# Substitutions in a minibinder against a HORMA domain-containing protein

Target, from Cladocera: MATGSAQETQNFVTLKGSVELIVDFFNYSLNSILYQRGVFPEESFIPTQHYGLTMYMSKNPDIKKYTDEILPHLKQWLTEGKIKKLVLALCDVNSKEPLECWEFRIIPEETPTGEIKQQGTKPLKDIQQEIRNVLRQITACVTFLPLLDCVCSFDLQVHTTNDAGAEGWGDVQPISIQNAQEVQLRSFSTSIQNVHTFVSYKSV

Starting minibinder: MIELLSASIQELSRRPDRAVARVMVSALDTDGGDIILRLILRNVTVDPRGRSDEEILEAAVEEVLDDLERRRQ

Computed backbone of the complex, before any changes:
Amino acid sequence: MATGSAQETQNFVTLKGSVELIVDFFNYSLNSILYQRGVFPEESFIPTQHYGLTMYMSKNPDIKKYTDEILPHLKQWLTEGKIKKLVLALCDVNSKEPLECWEFRIIPEETPTGEIKQQGTKPLKDIQQEIRNVLRQITACVTFLPLLDCVCSFDLQVHTTNDAGAEGWGDVQPISIQNAQEVQLRSFSTSIQNVHTFVSYKSV
Amino acid sequence: MIELLSASIQELSRRPDRAVARVMVSALDTDGGDIILRLILRNVTVDPRGRSDEEILEAAVEEVLDDLERRRQ
Repeated sequence: MATGSAQETQNFVTLKGSVELIVDFFNYSLNSILYQRGVFPEESFIPTQHYGLTMYMSKNPDIKKYTDEILPHLKQWLTEGKIKKLVLALCDVNSKEPLECWEFRIIPEETPTGEIKQQGTKPLKDIQQEIRNVLRQITACVTFLPLLDCVCSFDLQVHTTNDAGAEGWGDVQPISIQNAQEVQLRSFSTSIQNVHTFVSYKSV
Repeated sequence: MIELLSASIQELSRRPDRAVARVMVSALDTDGGDIILRLILRNVTVDPRGRSDEEILEAAVEEVLDDLERRRQ
């Protein structure tokens, strides 16, 4: 009789699984922010259940087309350890002034050799609980963010970890928000990659 | 080099002497600075005289791409 081991019933993520969880998180976070900050009409979104939360996802075919185009690139670059952060800036469409900026920093788990960790040590259910907590917090942040009383533009940027020309400098040049307040949300870790979420906004 | 992946008009407000195009642009920059992929929603003012809606979109997209090139410096 063949015996199953306890390791066969434990679901530790691989690098591929870690990347999939992170890309899924970005997709829902982006849609949630665009919905809650009023960048597109509310009727252009449909409610969806994700991690036991009601999340709003865009019906706009152009948004879906663009996300379908970027997700394969994000998966590849995250797998290669080349992504430093994603930045979503919301600006007043007329003045072009940046008003609010969401930042998702991705930090690979350190290894003794500096190589990208290929196998996680955290159960999938624990990772999913952490992601749920961050998503819940993103949906709740809009209750205390200032009203965006303008038509907004946005700029979603993917930043590389490429150090050419930037080595020895401080951090990437941030988007300049007048009288900025910064709030750090909860983080999540897949035990392969760590994601830290920040929102900065113009205070009154 | 910035490579255009996609562009579309989300809204177009057209008057005889002024058009405002709300455009969504995605672009890949594989040999630039720190930013390698962008998705941008912007309003661009375009002179509509003698132009079709498609020509207005093309002009608006060019302005967005030119702005991206300027900001890479």

The site centres on a target strand running from Cys152 to Thr160, which pairs with the binder's third strand. Beside it, target Phe40, Ile63, Tyr66, Ile70 and Trp77 offer a hydrophobic surface, while Asn60 and Asp62 hydrogen-bond to the binder's first strand. All structures and effects on binding described here are computed, not measured.

## The paired strand and its flanks

Design 1 changes binder isoleucine 35 to aspartate and leucine 41 to phenylalanine. Ile35 grazes target Val158 and His159; Leu41 rests against target Phe40 and Phe154. The result plausibly binds far worse. Asp35 gains backbone hydrogen bonds to target Thr160 and Phe41 reaches target Val39, but binder Ile40 leaves target Asp155. These contacts do not readily explain the loss.

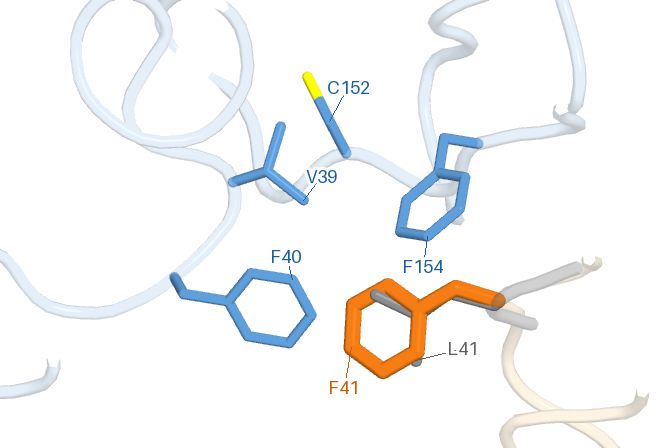
Leucine 41 to phenylalanine, with the old side chain gray, the new one orange, and target Val39, Phe40 and Phe154 blue. Dashes in these pictures mark polar contacts in a single prediction; the text goes by what most predictions agree on, which may be fewer bonds.

Design 2, also made from the starting sequence, changes arginine 38 to lysine and isoleucine 40 to serine. Both original residues contact target Asp155, the arginine through a salt bridge. The pair is predicted to make a much poorer binder. Ser40 hydrogen-bonds to Asp155 and binder Arg42 takes over the bridge, apparently inadequate replacements.

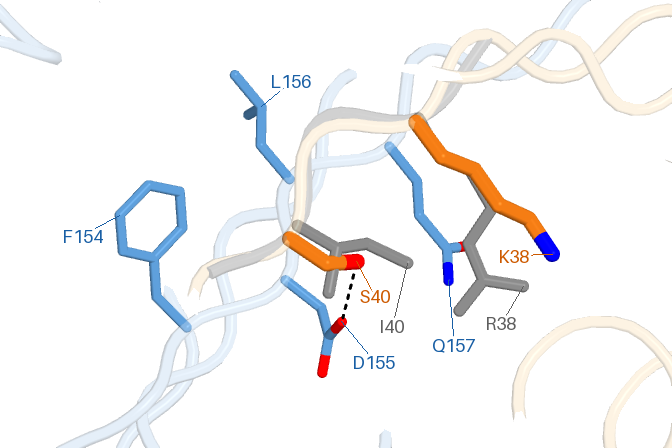
Arginine 38 to lysine and isoleucine 40 to serine, beside target Asp155 and Gln157.

Design 3 changes serine 6 to aspartate and isoleucine 40 to arginine. Ser6 brushes target Lys65, Tyr66 and Glu69, while Ile40 meets target Asp155. Modelled binding becomes far less potent. Both new residues form salt bridges, Asp6 with Lys65 and Arg40 with Asp155. Repulsion between Asp6 and Glu69, or binder Met24's lost contact with target Phe40, may outweigh them.

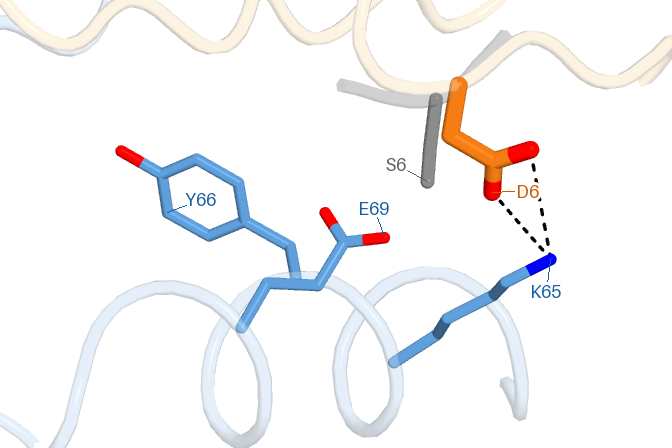
Serine 6 to aspartate, beside target Lys65, Tyr66 and Glu69.

Design 4 changes leucine 28 to lysine and leucine 37 to tyrosine. Leu28 has no consistent partner; Leu37 lies against target Ile70, Trp77 and Val158. Affinity is expected to increase, and both substitutions are carried forward. Tyr37 keeps Ile70, Trp77 and the backbone bond to Val158. Its ring may suit this hydrophobic patch, although Lys28, still without a steady contact, could contribute indirectly.

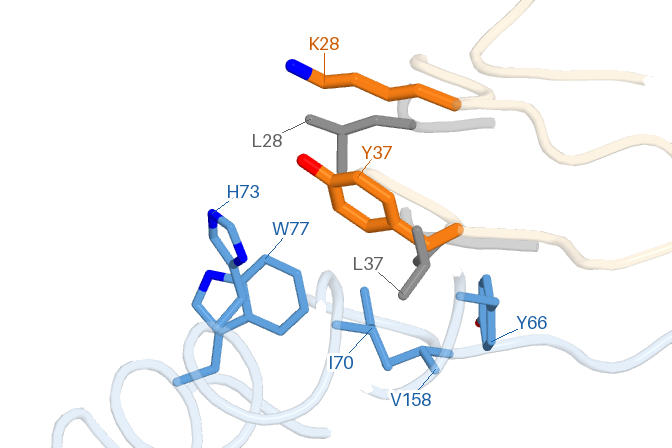
Leucine 37 to tyrosine and leucine 28 to lysine, with target Ile70, Trp77 and Val158.

## Around target Gln157 and His159, and the adjoining surface

Design 5 changes isoleucine 36 to asparagine and arginine 42 to histidine. Ile36 now lies across target Gln157 and His159, and Arg42 skims target Ser153. The predicted grip is far weaker than that of the best design so far. Asn36 keeps both partners and hydrogen-bonds to Gln157, while His42 settles against Ser153, so the contacts offer no clear cause.

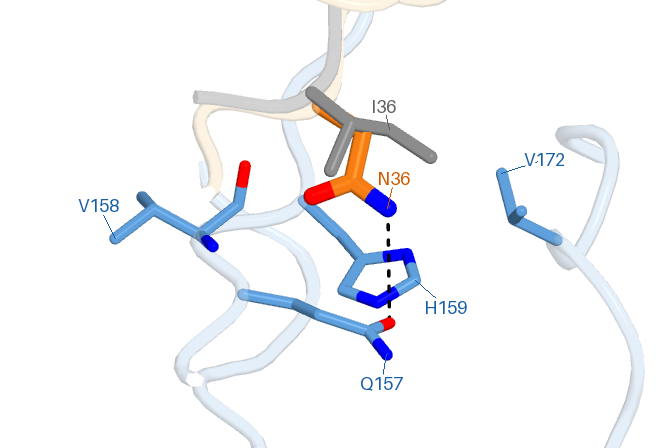
Isoleucine 36 to asparagine, beside target Gln157 and His159.

Design 6 changes arginine 22 to isoleucine and isoleucine 35 to tyrosine. Arg22 hydrogen-bonds to the backbone of target Cys152, and Ile35 now bonds through its backbone to target Thr160. This design plausibly binds much worse. Tyr35 adds target Asn162, but Ile22 has no stable contact and binder Leu39 loses packing against target Leu156. The missing arginine bond is a possible cause.

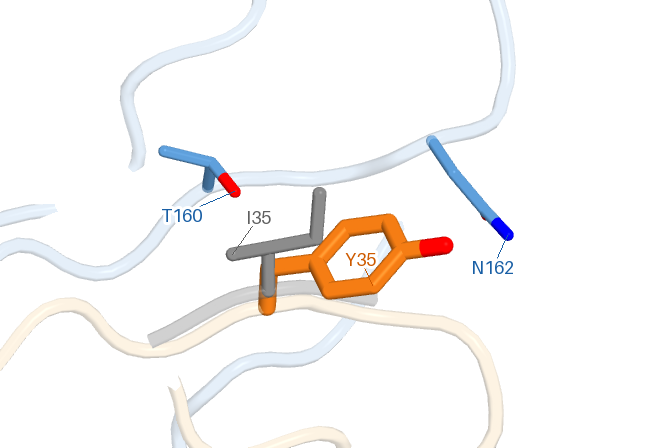
Isoleucine 35 to tyrosine, beside target Thr160 and Asn162.

Design 7 changes isoleucine 36 to histidine and arginine 38 to valine, replacing side chains that together cover target Asp155, Gln157 and His159. A far poorer binder is predicted. No reliable pose emerges, so new contacts are unknown, though valine cannot supply the salt bridge.

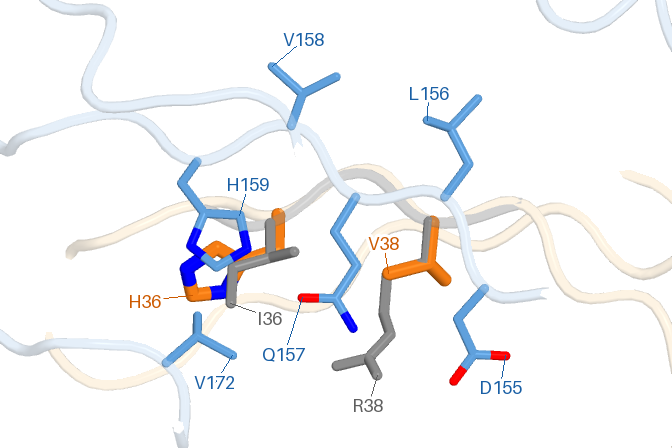
Isoleucine 36 to histidine and arginine 38 to valine, with target Asp155, Gln157 and His159.

Design 8 changes methionine 24 to glutamate and isoleucine 36 to valine. Met24 touches target Phe40, Asp62 and Ile63; Ile36 covers target Gln157 and His159. Computed potency falls sharply, and the binder cannot be placed with confidence. A carboxylate probably fits badly among hydrophobic residues and beside an aspartate.

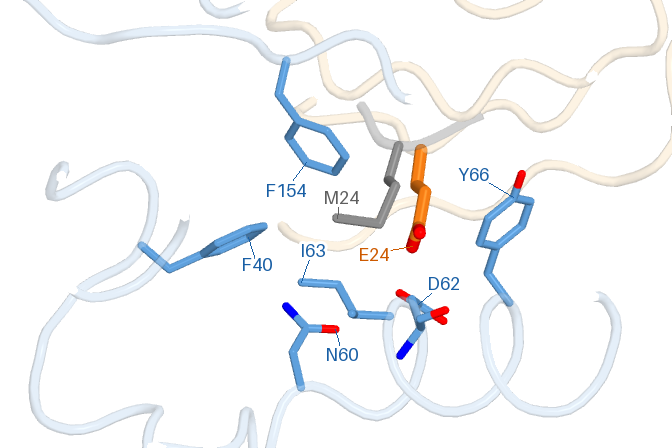
Methionine 24 to glutamate, with target Phe40, Asp62 and Ile63.

Design 9 changes aspartate 34 to serine and isoleucine 36 to methionine. Asp34 lightly contacts target Lys84 and Thr160 to Asn162, while Ile36 meets target Gln157 and His159. Affinity is expected to decrease. Ser34 stays peripheral and Met36 keeps both partners, but binder Arg38 loses Gln157, perhaps disturbed by its more flexible neighbour.

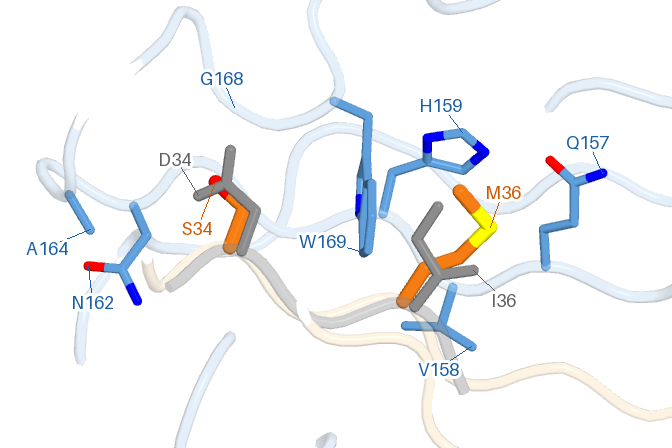
Aspartate 34 to serine and isoleucine 36 to methionine, with target Gln157, His159 and Asn162.

## Along the target strand

Design 10 changes arginine 38 to leucine and leucine 41 to serine. Arg38 bridges to target Asp155; Leu41 contacts target Phe40 and Phe154. The modelled grip is far looser, with no dependable pose. Removing a charge pair and a hydrophobic contact together probably costs too much.

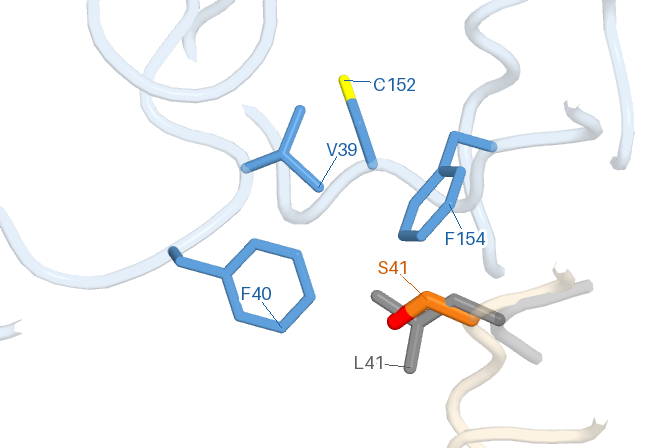
Leucine 41 to serine, with target Phe40 and Phe154.

Design 11 changes aspartate 34 to serine and arginine 42 to lysine. Both original residues make glancing contacts, around target Thr160 and Ser153 respectively. Binding is predicted to be much worse. The pose shifts: Ser34 meets target Val172, Lys42 meets target Val93, and binder Ile35 pairs with target Val158 instead of Thr160. Binder Arg22 also loses its hydrogen bond. A slipped strand register may be responsible.

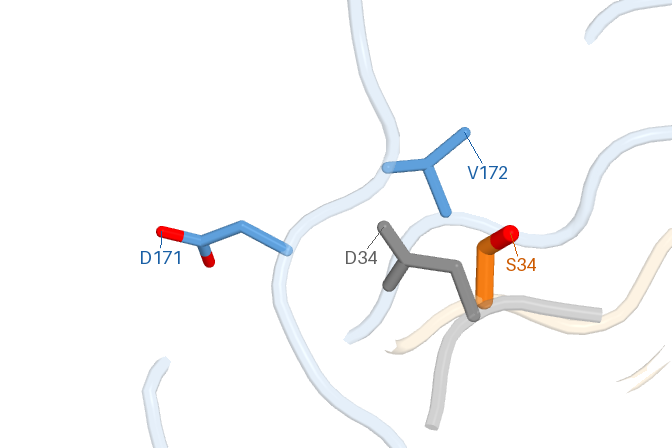
Aspartate 34 to serine near target Asp171 and Val172, with the old binder laid onto the new pose.

Design 12 changes isoleucine 35 to glutamate and isoleucine 36 to phenylalanine. Ile35 pairs with target Thr160, and Ile36 covers target Gln157 and His159. The prediction is a much poorer binder. Glu35 keeps only part of the bonding to Thr160, Phe36 moves to target Val172, and binder Arg38 loses Gln157, suggesting that this end of the pairing loosens.

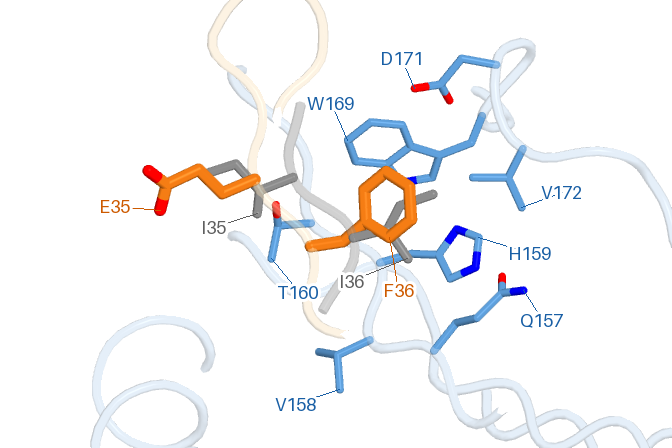
Isoleucine 35 to glutamate and isoleucine 36 to phenylalanine, with target His159, Thr160 and Val172.

Design 13 changes arginine 22 to methionine and leucine 39 to methionine. Arg22 bonds to target Cys152; Leu39 sits among target Tyr66, Phe154 and Leu156. Predicted potency drops steeply. Met22 merely grazes target Val151, Met39 trades packing against Leu156 for target Ile63, and binder Arg42 approaches the like-charged target Lys96. The lost bond and altered packing may both matter.

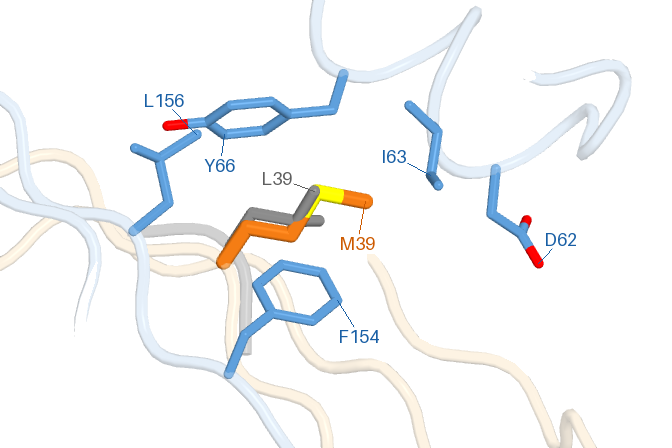
Leucine 39 to methionine, among target Ile63, Tyr66, Phe154 and Leu156.

Design 14 changes isoleucine 35 to methionine and arginine 38 to methionine, at the contacts with target Thr160 and Asp155 respectively. Affinity is expected to fall. Met35 preserves the backbone bonds, but Met38 hardly engages the target. Binder Arg42 bridges to Asp155 instead and Ile40 loses that contact, which suggests incomplete compensation.

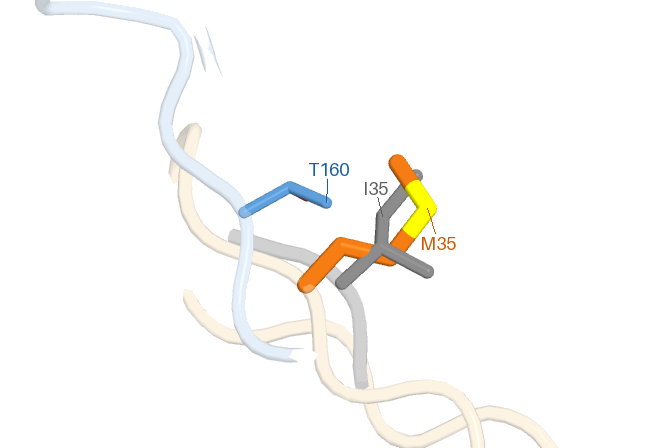
Isoleucine 35 to methionine, beside target Thr160.

## The helical face and neighbouring contacts

Design 15 changes serine 8 to aspartate and asparagine 43 to glutamate. Ser8 hydrogen-bonds to target Asp62, and Asn43 touches target Val93. The binder is predicted to hold less firmly. Glu43 keeps Val93, while binder Arg38 loses target Gln157. Asp8 bridges to target Lys65 but sits against Asp62, probably exchanging a hydrogen bond for repulsion.

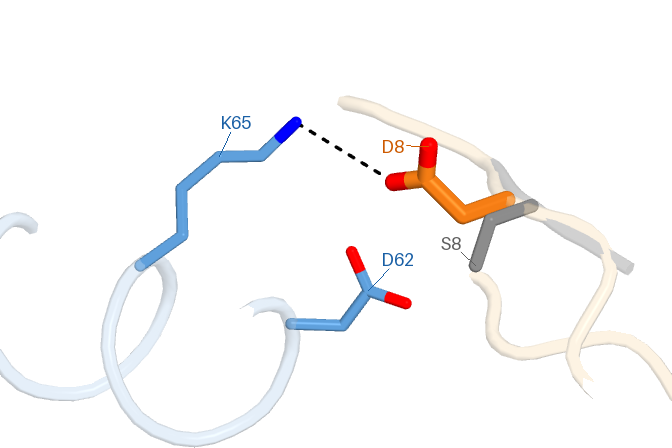
Serine 8 to aspartate, beside target Asp62 and Lys65.

Design 16 combines serine 8 to aspartate with leucine 41 to methionine, at the contacts with target Asp62 and with target Phe40 and Phe154. Modelled binding is far worse. Asp8 behaves as before and Met41 keeps both aromatic partners, but binder Arg22 loses its bond and Leu39 its packing against target Leu156. Methionine may unsettle its neighbours, compounding the repulsion.

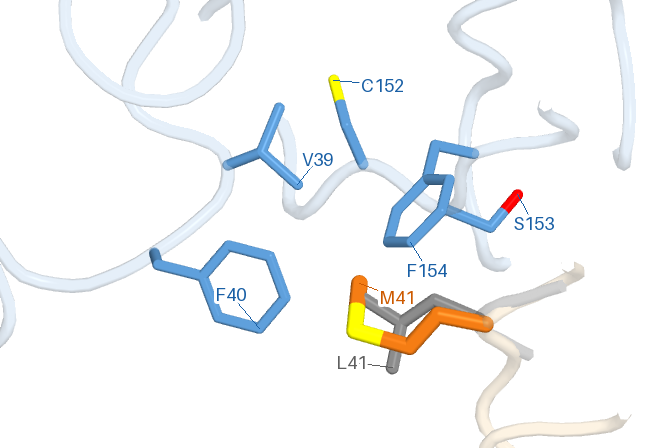
Leucine 41 to methionine, beside target Phe40, Cys152 and Phe154.

Design 17 changes tyrosine 37 to phenylalanine and arginine 38 to lysine. Tyr37 contacts target Ile70 and Trp77; Arg38 spans target Asp155 and Gln157. A poorer binder is predicted. Phe37 exchanges Ile70 for target Thr160, Lys38 keeps the salt bridge but loses Gln157, and binder Arg42 nears target Lys96. Arginine may therefore offer more than charge, although the missing hydroxyl could also matter.

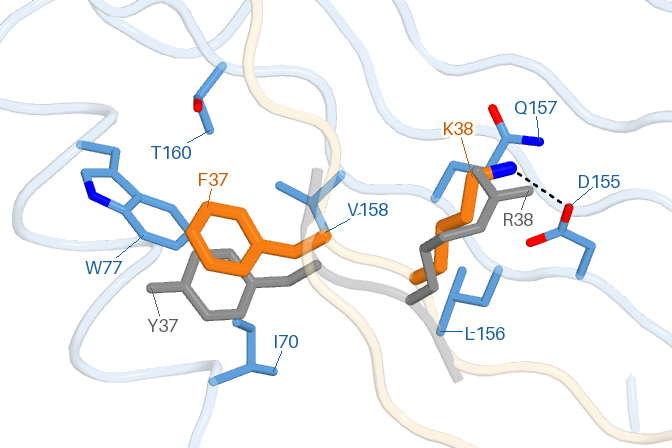
Tyrosine 37 to phenylalanine and arginine 38 to lysine, with target Trp77, Asp155 and Gln157.

Design 18 changes methionine 24 to leucine and isoleucine 35 to threonine. Met24 touches target Phe40, Asp62 and Ile63, while Ile35 pairs with target Thr160. Computed potency rises, and both substitutions are kept. Leu24 exchanges Phe40 for target Phe154, and Thr35 preserves the backbone bonds. Leucine may fit more snugly, and threonine suits strands, but their effects cannot be separated.

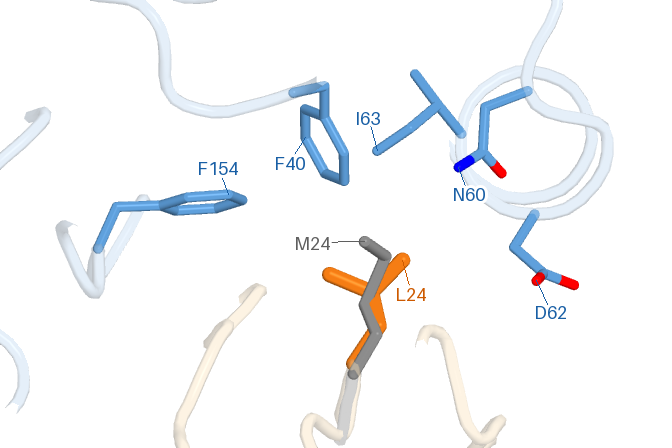
Methionine 24 to leucine, among target Phe40, Asp62, Ile63 and Phe154.

## The whole interface

Design 18 is the best overall, carrying Leu24, Lys28, Thr35 and Tyr37. It has a confidently modelled interface and is predicted to bind far better than the starting design.

Final sequence: MIELLSASIQELSRRPDRAVARVLVSAKDTDGGDTIYRLILRNVTVDPRGRSDEEILEAAVEEVLDDLERRRQ

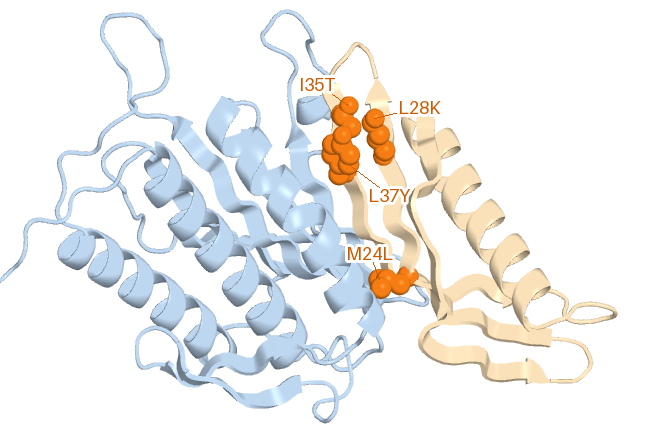
The final complex, with the target pale blue, the binder pale orange, and side chains that differ from the start as orange spheres.

The predictions favor a binder strand whose residues 35, 37, 39 and 41 pair with the backbone of target Thr160, Val158, Leu156 and Phe154. Tyrosine suits position 37, against target Trp77, and leucines suit positions 24, 39 and 41, around target Phe154. Position 35 bonds through its backbone and accommodates threonine. On the strand's other face, binder Ile36 covers target Gln157 and His159, while binder Arg38 and Ile40 engage target Asp155. At the margins, binder Arg22 bonds to the backbone of target Val39 and Cys152, and the neutral binder residues Ser8 and Gln10 bond to target Asp62.

The predictions disfavor acidic side chains near target Asp62 or Glu69, and replacement of binder Arg22, Ile36, Arg38, Ile40 or Leu41, even when new contacts appear. Because every design pairs two substitutions, these preferences at single positions remain inferences.